Student: The target is a YlbF family regulator from a Syntrophomonadaceae bacterium: MERDAIISLAFALGGHIAESEELKKFKAKRDAAMNDPAAFELISKFEEVRNKAVEQMQAGEELSEEQQNELHAIEDAMYASPVVMDMVNAQEKFNNMMSAIYYAIDQAVNGGSGCEGGCGSCGSGCC

The starting design is a 64-residue minibinder: QDRFIQSLEDDLQLVRYMLNSIRKKARRSKGSEEERRKIRKELKRVLRLGPLLLLFAIIYFFDQ

Backbone model:
């Protein structure tokens, strides 16, 4: 198959993914979370605390106990929020679909030998 | 797209940093069962961050 035909098939696949129920549900749950004041606040605060922690880690600084407690408190609140968890669960379902697509492509390219009999034989030294 | 990949790398580094910090605490601890329970609880909380961190990486991806 010519390179141009392979690229055309990739665009067609992308179109089907864009119309998938999994992506539609994720986008709907994302929109619901962004329109819910309590969920939006939790998401915004998590991003803020996460960004600061990343900056500190990259500067070689240790995270304070207060920062870790704040992060875990936000984590607990997010896991208790039905609106946030709907979005997280929809994301997980979309990620599962994408993983299955990548697996199918990988199997087709490698003749189906990559994960036969379990995933314990994949990759040198990575498991 | 570059921001998506960078966000995933930052998240991975953060989780690895926190896991390594817990690993060091566990190595130094000759502690009671209570200390082991606290370490296991902290480990569980760090692992629960993964889905939340991925959430933001995916949001950035679709906003691009």

How does it sit?

Tutor: All structures and binding changes here are computed, not measured. The binder's first helix lies along target Arg50, Val54 and Met57. Its second sets leucines around target Phe46, arginines against Glu75 and Asp76, and further side chains near Gln91. The binder's tail reaches target Phe26 and Arg30. Each candidate mutates the working design, the best binder so far.

Student: Binder Tyr17 rests on target Met57 and Leu63, and Leu55 on Met87 and Gln91. Is Y17V+L55I predicted to bring stronger binding?

Tutor: No, predicted binding matches the starting design, which stays. Val17 keeps only target Met57, while Ile55 lies against Met87 and Val88 and retains the backbone hydrogen bond to Gln91. These smaller or differently branched hydrophobic residues seem tolerated.

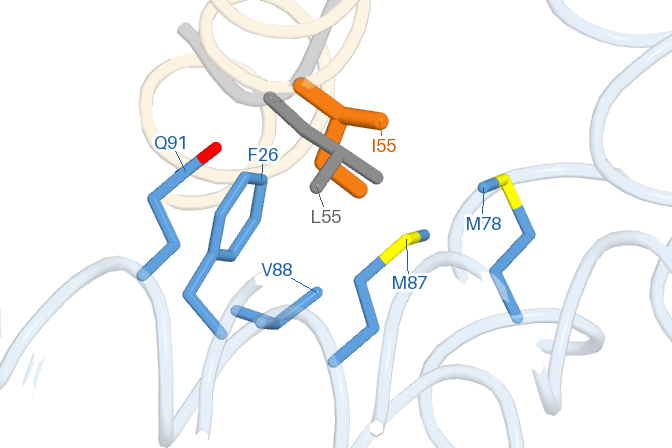
L55I near target Met87, Val88 and Gln91, with the old side chain gray, the new one orange and target residues blue. Here and below, any dashes link polar atoms that lie close in one sampled model; the text counts only contacts that most of the models share.

Student: Binder Asp11 forms a salt bridge with target Arg50, and Pro51 a backbone hydrogen bond with Gln91. Going by the predictions, is D11H+P51D worth synthesizing for tighter binding?

Tutor: No, it is predicted to bind worse, and its placement is uncertain. Histidine gives up the negative charge facing target Arg50, and Asp51 may be repelled by target Glu92. Either could matter.

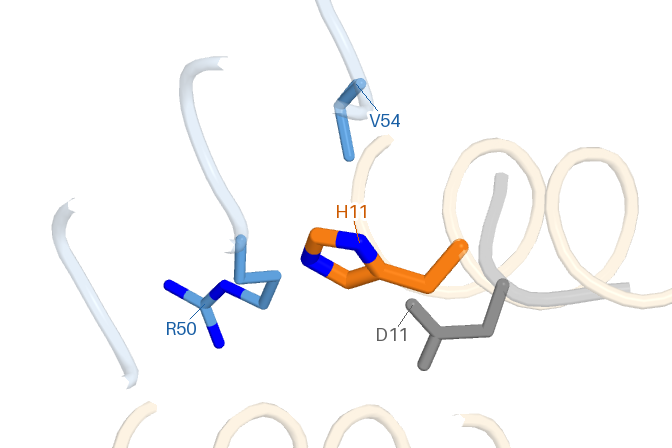
D11H near target Arg50 and Val54.

Student: Binder Phe56 covers target Ile43, Phe46 and Glu47. With P51L+F56A, which also replaces that proline, is the binder expected to hold on as well?

Tutor: No, it is predicted to hold less well, with no reliable pose. Alanine may leave that patch bare, though losing the proline could also alter the binder's shape.

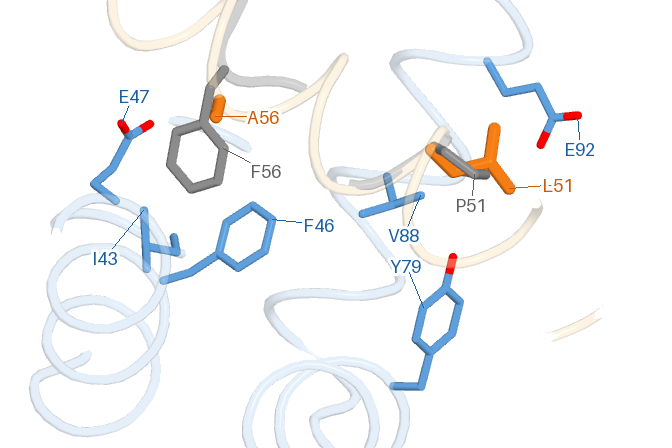
F56A and P51L with target Ile43, Phe46, Glu47, Tyr79, Val88 and Glu92.

Student: Binder Asp10 touches target Val54 and hydrogen-bonds to Gln58; Phe62 contacts Leu23, Phe26, Lys27 and Phe94. Describe how D10S+F62I binds.

Tutor: In the prediction, about as the working design does, so it isn't adopted. Ser10 loses the hydrogen bond and Ile62 loses target Phe94, but the other contacts persist. Neither lost contact appears essential.

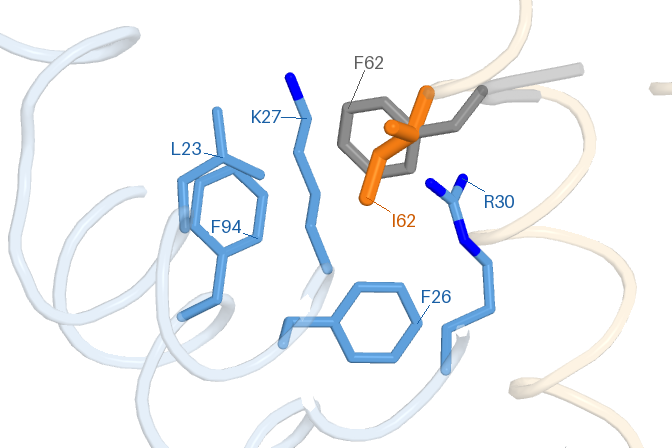
F62I among target Leu23, Phe26, Lys27, Arg30 and Phe94.

Student: Binder Gln13 lies on target Met57, and Leu53 against Phe46 and Arg50. How would you rate Q13R+L53Y?

Tutor: Most likely harmful, and the model cannot place it confidently. Tyrosine may not fit the leucine's space, but Arg13 could share the blame.

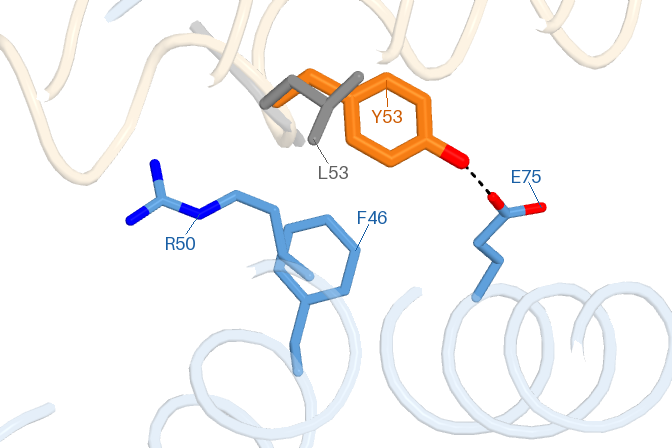
L53Y near target Phe46, Arg50 and Glu75.

Student: Binder Leu52 nestles among target Phe46, Glu75, Met78 and Tyr79. If D10E+L52M went in, also changing the aspartate by target Val54 and Gln58, would the complex be more or less stable?

Tutor: About equally stable, by prediction, so the working design stands. Glu10 trades target Gln58 for a salt bridge with Arg50, and Met52 trades Glu75 for Val88. The exchanges may simply balance.

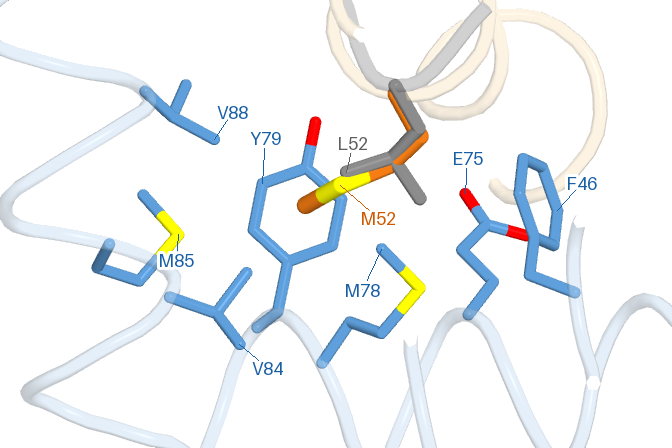
L52M among target Phe46, Glu75, Met78, Tyr79 and Val88.

Student: Q13S+L53A shortens the binder residues on target Met57 and on Phe46 and Arg50. Does computed binding strengthen?

Tutor: No, predicted binding weakens, and no dependable pose emerges. Both mutations remove packing surface. With larger and smaller replacements both in weaker candidates, binder position 53 may need a close fit, though position 13 changes each time too.

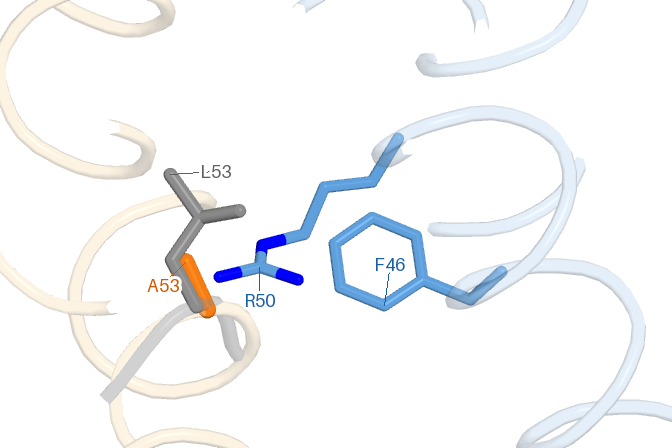
L53A beside target Phe46 and Arg50.

Student: Binder Arg45 touches target His72 and pairs with Asp76. Is R45Q+L53Y, again replacing the leucine on target Phe46, worth making?

Tutor: No, it is expected to bind worse, and its position is unresolved. Tyr53 recurs with a different partner, adding suspicion, but glutamine also cannot form the salt bridge.

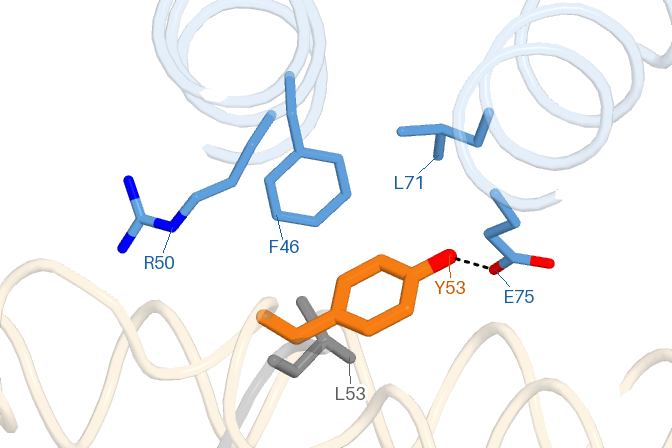
L53Y with target Phe46, Arg50, Leu71 and Glu75.

Student: Binder Leu14 meets target Ala53, Val54 and Met57, Tyr17 meets Met57 and Leu63, and Arg48 engages Glu75, Asp76 and Tyr79. Is L14K+Y17K+R48K predicted to hold on as well?

Tutor: No, a weaker hold is expected, with no trustworthy pose. Two new charges facing a hydrophobic patch are a plausible cause. Lys48 keeps the charge but may not reproduce arginine's hydrogen bonds.

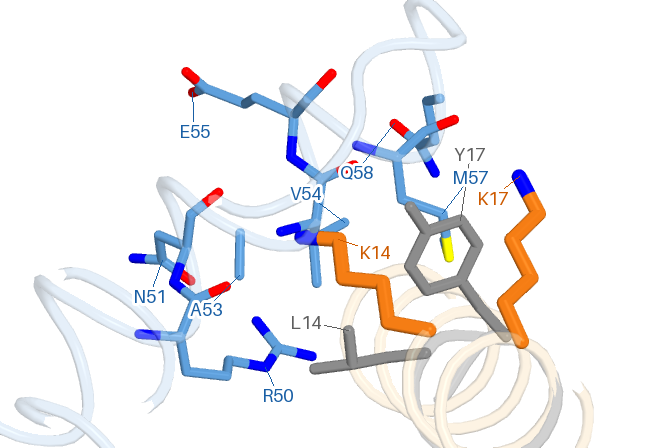
L14K and Y17K laid onto the earlier design's pose, near target Ala53, Val54 and Met57.

Student: Binder Leu49 contacts target Phe46, Leu71 and Glu75, Leu52 shares Phe46, and Ile58 touches Phe26 and Gln91. How does L49Y+L52N+I58L compare?

Tutor: It is predicted to bind more weakly, in an uncertain orientation. Polar Asn52 and bulky Tyr49 might disrupt the packing around target Phe46, but the three effects cannot be separated.

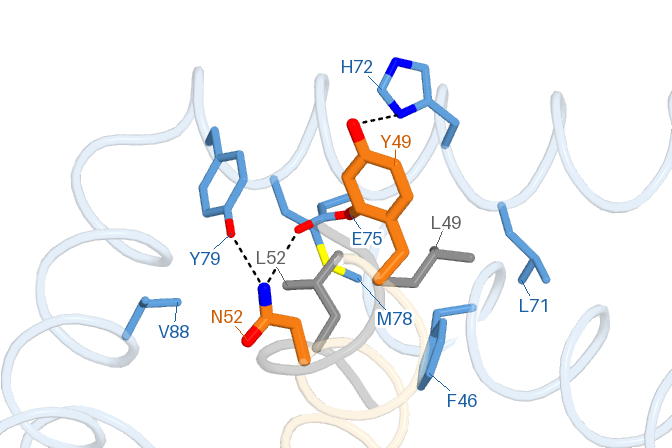
L49Y and L52N near target Phe46, Leu71, Glu75, Met78 and Tyr79.

Student: Binder Ser21 has no steady target contact, while Phe56 covers target Ile43, Phe46 and Glu47. How do you rate S21Q+F56I?

Tutor: Very beneficial, by prediction, and it becomes the working design. Ile56 keeps target Phe46 and Glu47, Gln21 makes no lasting contact, and binder Gln13 gains a hydrogen bond to target Gln58. Isoleucine may fit more comfortably, or glutamine favor the helix; the contacts alone don't explain so large a gain.

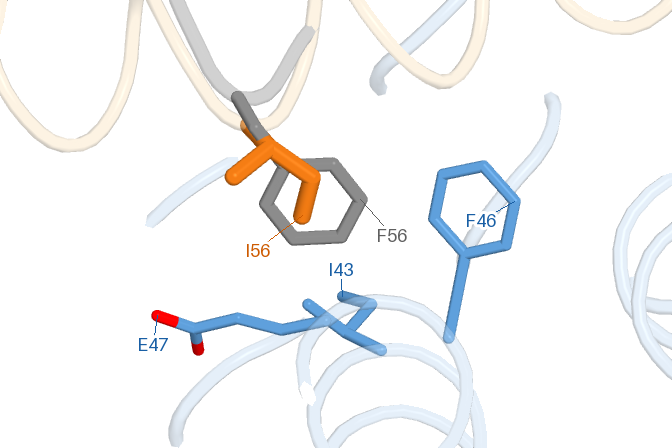
F56I beside target Ile43, Phe46 and Glu47.

Student: D10T+L53I changes the binder's contacts with target Val54 and Gln58, and with Phe46 and Arg50. Is the complex more or less stable?

Tutor: Much less stable in the prediction, with no convincing pose. Both newcomers branch close to the backbone, which can strain helical packing. Earlier candidates tolerate serine and glutamate at binder position 10, so I suspect Ile53, without excluding Thr10.

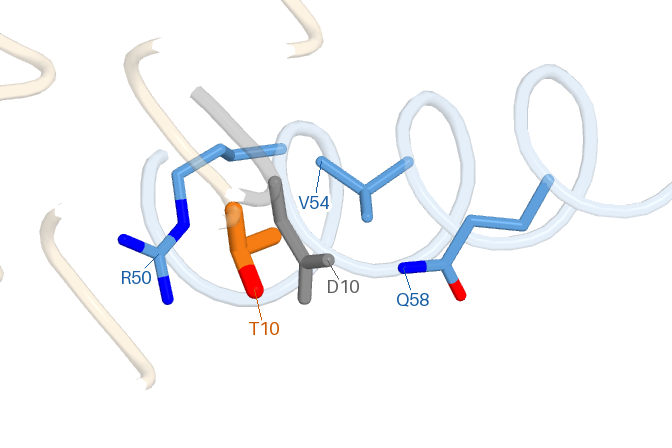
D10T near target Arg50, Val54 and Gln58.

Student: Binder Ser7 hydrogen-bonds to target Arg50, and Ile58 rests on Phe26 and Gln91. Is S7K+I58Q expected to bring stronger binding?

Tutor: Yes, predicted binding is stronger, and both mutations join the working design. Lys7 keeps only the backbone bond to target Arg50. The binder's new Gln58 hydrogen-bonds to target Gln91 and Asn95, suggesting that an amide suits this polar spot. Neighboring backbone bonds also rearrange, so the credit is uncertain.

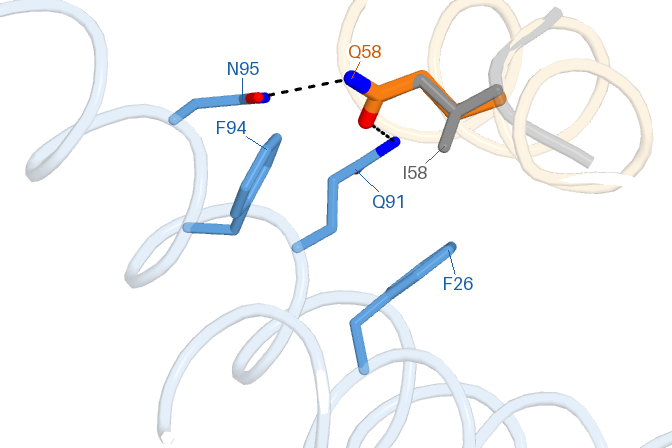
I58Q near target Phe26, Gln91, Phe94 and Asn95.

Student: Binder Val15 has no steady target contact, Leu52 sits by target Phe46, and Leu55 now touches Met87, Val88 and Gln91. Is V15T+L52M+L55I worth synthesizing?

Tutor: No, it is predicted to bind far worse. Met52 again swaps target Glu75 for Val88, Ile55 loses Met87, and binder Gln58 loses its bond to target Asn95. Met52 and Ile55 each appear in an earlier neutral candidate, so the cause may be their combination, the changed surroundings, or Thr15 unsettling the binder's fold.

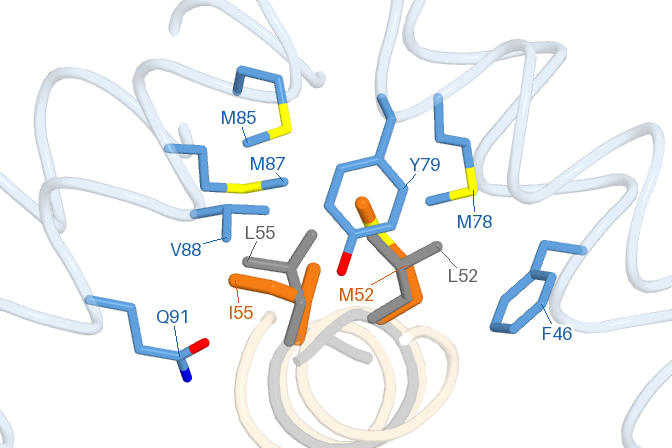
L52M and L55I near target Phe46, Met78, Tyr79, Met87, Val88 and Gln91.

Student: Binder Asp10 bonds to target Gln58, Leu14 lies on Val54 and Met57, and Tyr60 grazes Met34 and Glu47. Is D10S+L14Q+Y60F expected to hold on as well?

Tutor: No, its predicted hold is far weaker and its pose unreliable. Since Ser10 is tolerated earlier and Tyr60 makes little contact, the likeliest cause is polar Gln14 on a hydrophobic patch.

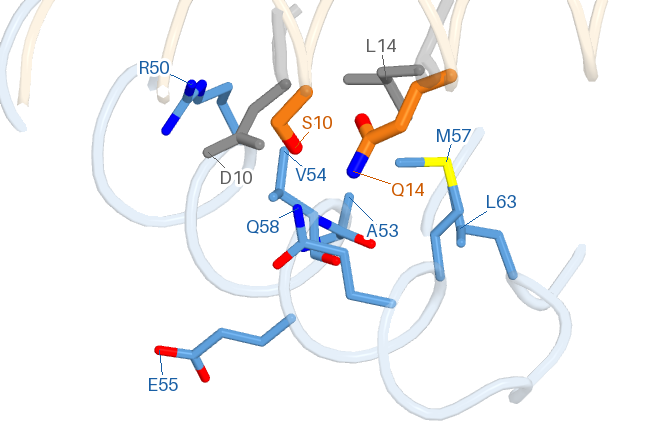
L14Q and D10S laid onto the earlier design's pose, near target Ala53, Val54, Met57 and Gln58.

Student: Binder Asp11 pairs with target Arg50, Arg23 has no regular target partner, and Leu52 sits among Phe46, Glu75, Met78 and Tyr79. Describe how D11N+R23E+L52M binds.

Tutor: More weakly than the working design, the model predicts. Asn11 reduces the salt bridge to a hydrogen bond, Glu23 stays clear of the target, and Met52 leaves target Glu75 for Val84 and Val88. Those extra contacts may not offset the lost charge pairing or the charge reversal on the binder.

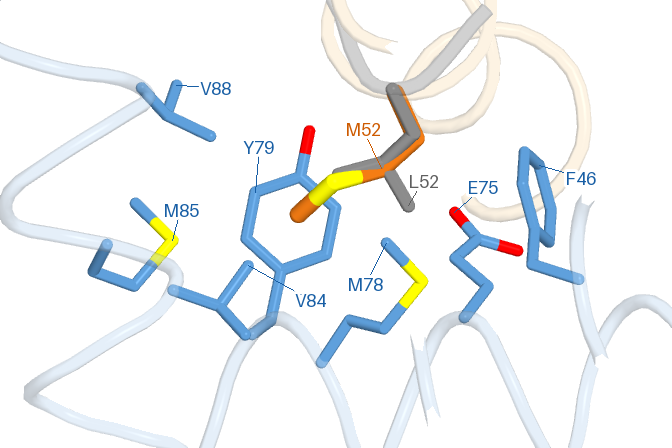
L52M with target Phe46, Glu75, Met78, Tyr79, Val84 and Val88.

Student: How would you rate D11N+L55I, which changes the binder's partner for target Arg50 and its leucine on Met87, Val88 and Gln91?

Tutor: Harmful, the prediction suggests. Ile55 keeps those neighbors, Asn11 again makes only a hydrogen bond, and binder Leu49 slips off target Leu71. Either the lost salt bridge or subtly altered packing could be responsible.

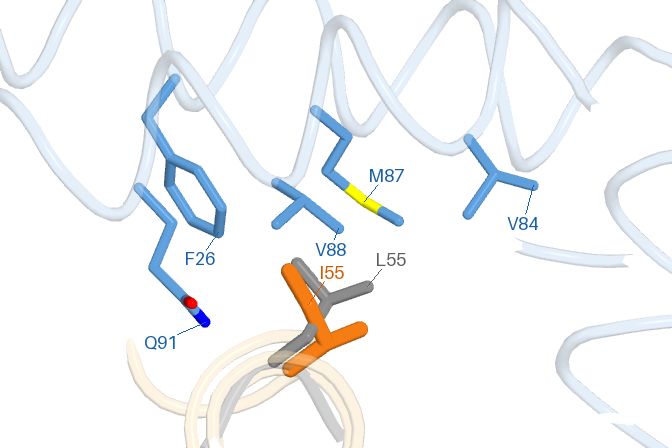
L55I near target Met87, Val88 and Gln91.

Student: Binder Pro51 now just brushes target Tyr79, Val88 and Gln91, and Tyr60 brushes Met34 and Glu47. With D11N+P51K+Y60L, also replacing the aspartate on target Arg50, is the complex more or less stable?

Tutor: Much more stable, by prediction, and this becomes the working design. Lys51 forms a salt bridge with target Glu92, Leu60 settles against Glu47, and Asn11 hydrogen-bonds to Arg50. Because Asn11 also appears in weaker candidates, the gain plausibly comes from the other two turning marginal contacts into firm ones. Neither is tested alone.

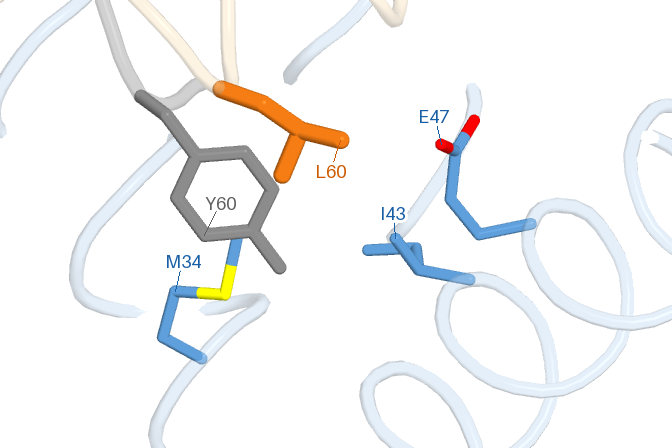
Y60L near target Met34, Ile43 and Glu47.

Student: Binder Arg45 touches target His72 and pairs with Asp76, while Phe62 lies on Leu23, Phe26 and Phe94. Does R45H+F62Q strengthen the modelled binding?

Tutor: No, predicted binding weakens, so neither is kept. His45 retains target His72 and hydrogen-bonds to Glu75, but loses the salt bridge. Gln62 only skims target Phe26, Arg30 and Gln91. Unlike the earlier isoleucine, it may be too polar for that patch.

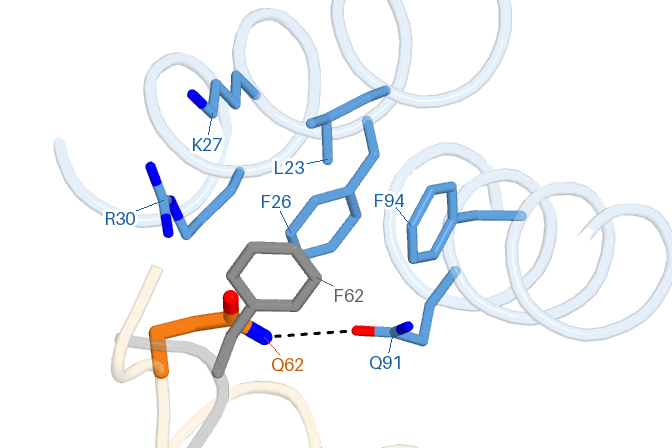
F62Q near target Leu23, Phe26, Arg30, Gln91 and Phe94.

Student: Which design is best overall?

Tutor: The one carrying S7K+D11N+S21Q+P51K+F56I+I58Q+Y60L, with a confidently modelled interface and far better predicted binding than the start: QDRFIQKLEDNLQLVRYMLNQIRKKARRSKGSEEERRKIRKELKRVLRLGKLLLLIAQILFFDQ

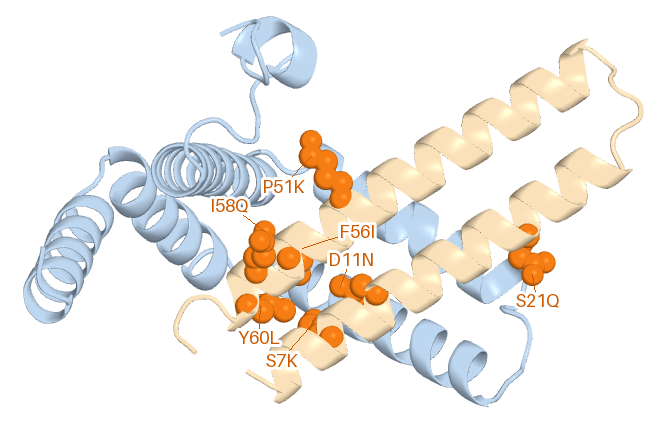
The final complex, with the target pale blue, the binder pale orange and side chains that differ from the start as orange spheres.

Student: So what does this target want from a binder?

Tutor: The predictions favor a closely fitted hydrophobic center: binder Leu49, Leu52, Leu53 and Ile56 around target Phe46, Leu55 and Ile59 by Val88, Leu14 on Val54 and Met57, and a hydrophobic residue at 62 against Leu23 and Phe26.

Around that, they favor matched polar partners: binder Arg45 and Arg48 for target Glu75 and Asp76, Lys51 for Glu92, Gln58 for Gln91 and Asn95, and a hydrogen-bond acceptor at 11 for Arg50. In the final model, binder Lys7 and Leu60 also engage target Glu47.

They disfavor polar residues at binder positions 14, 52 and 62, alanine at 56, losing Arg45, and replacing Leu53, even with isoleucine. Since every candidate combines mutations, each of these preferences remains an inference.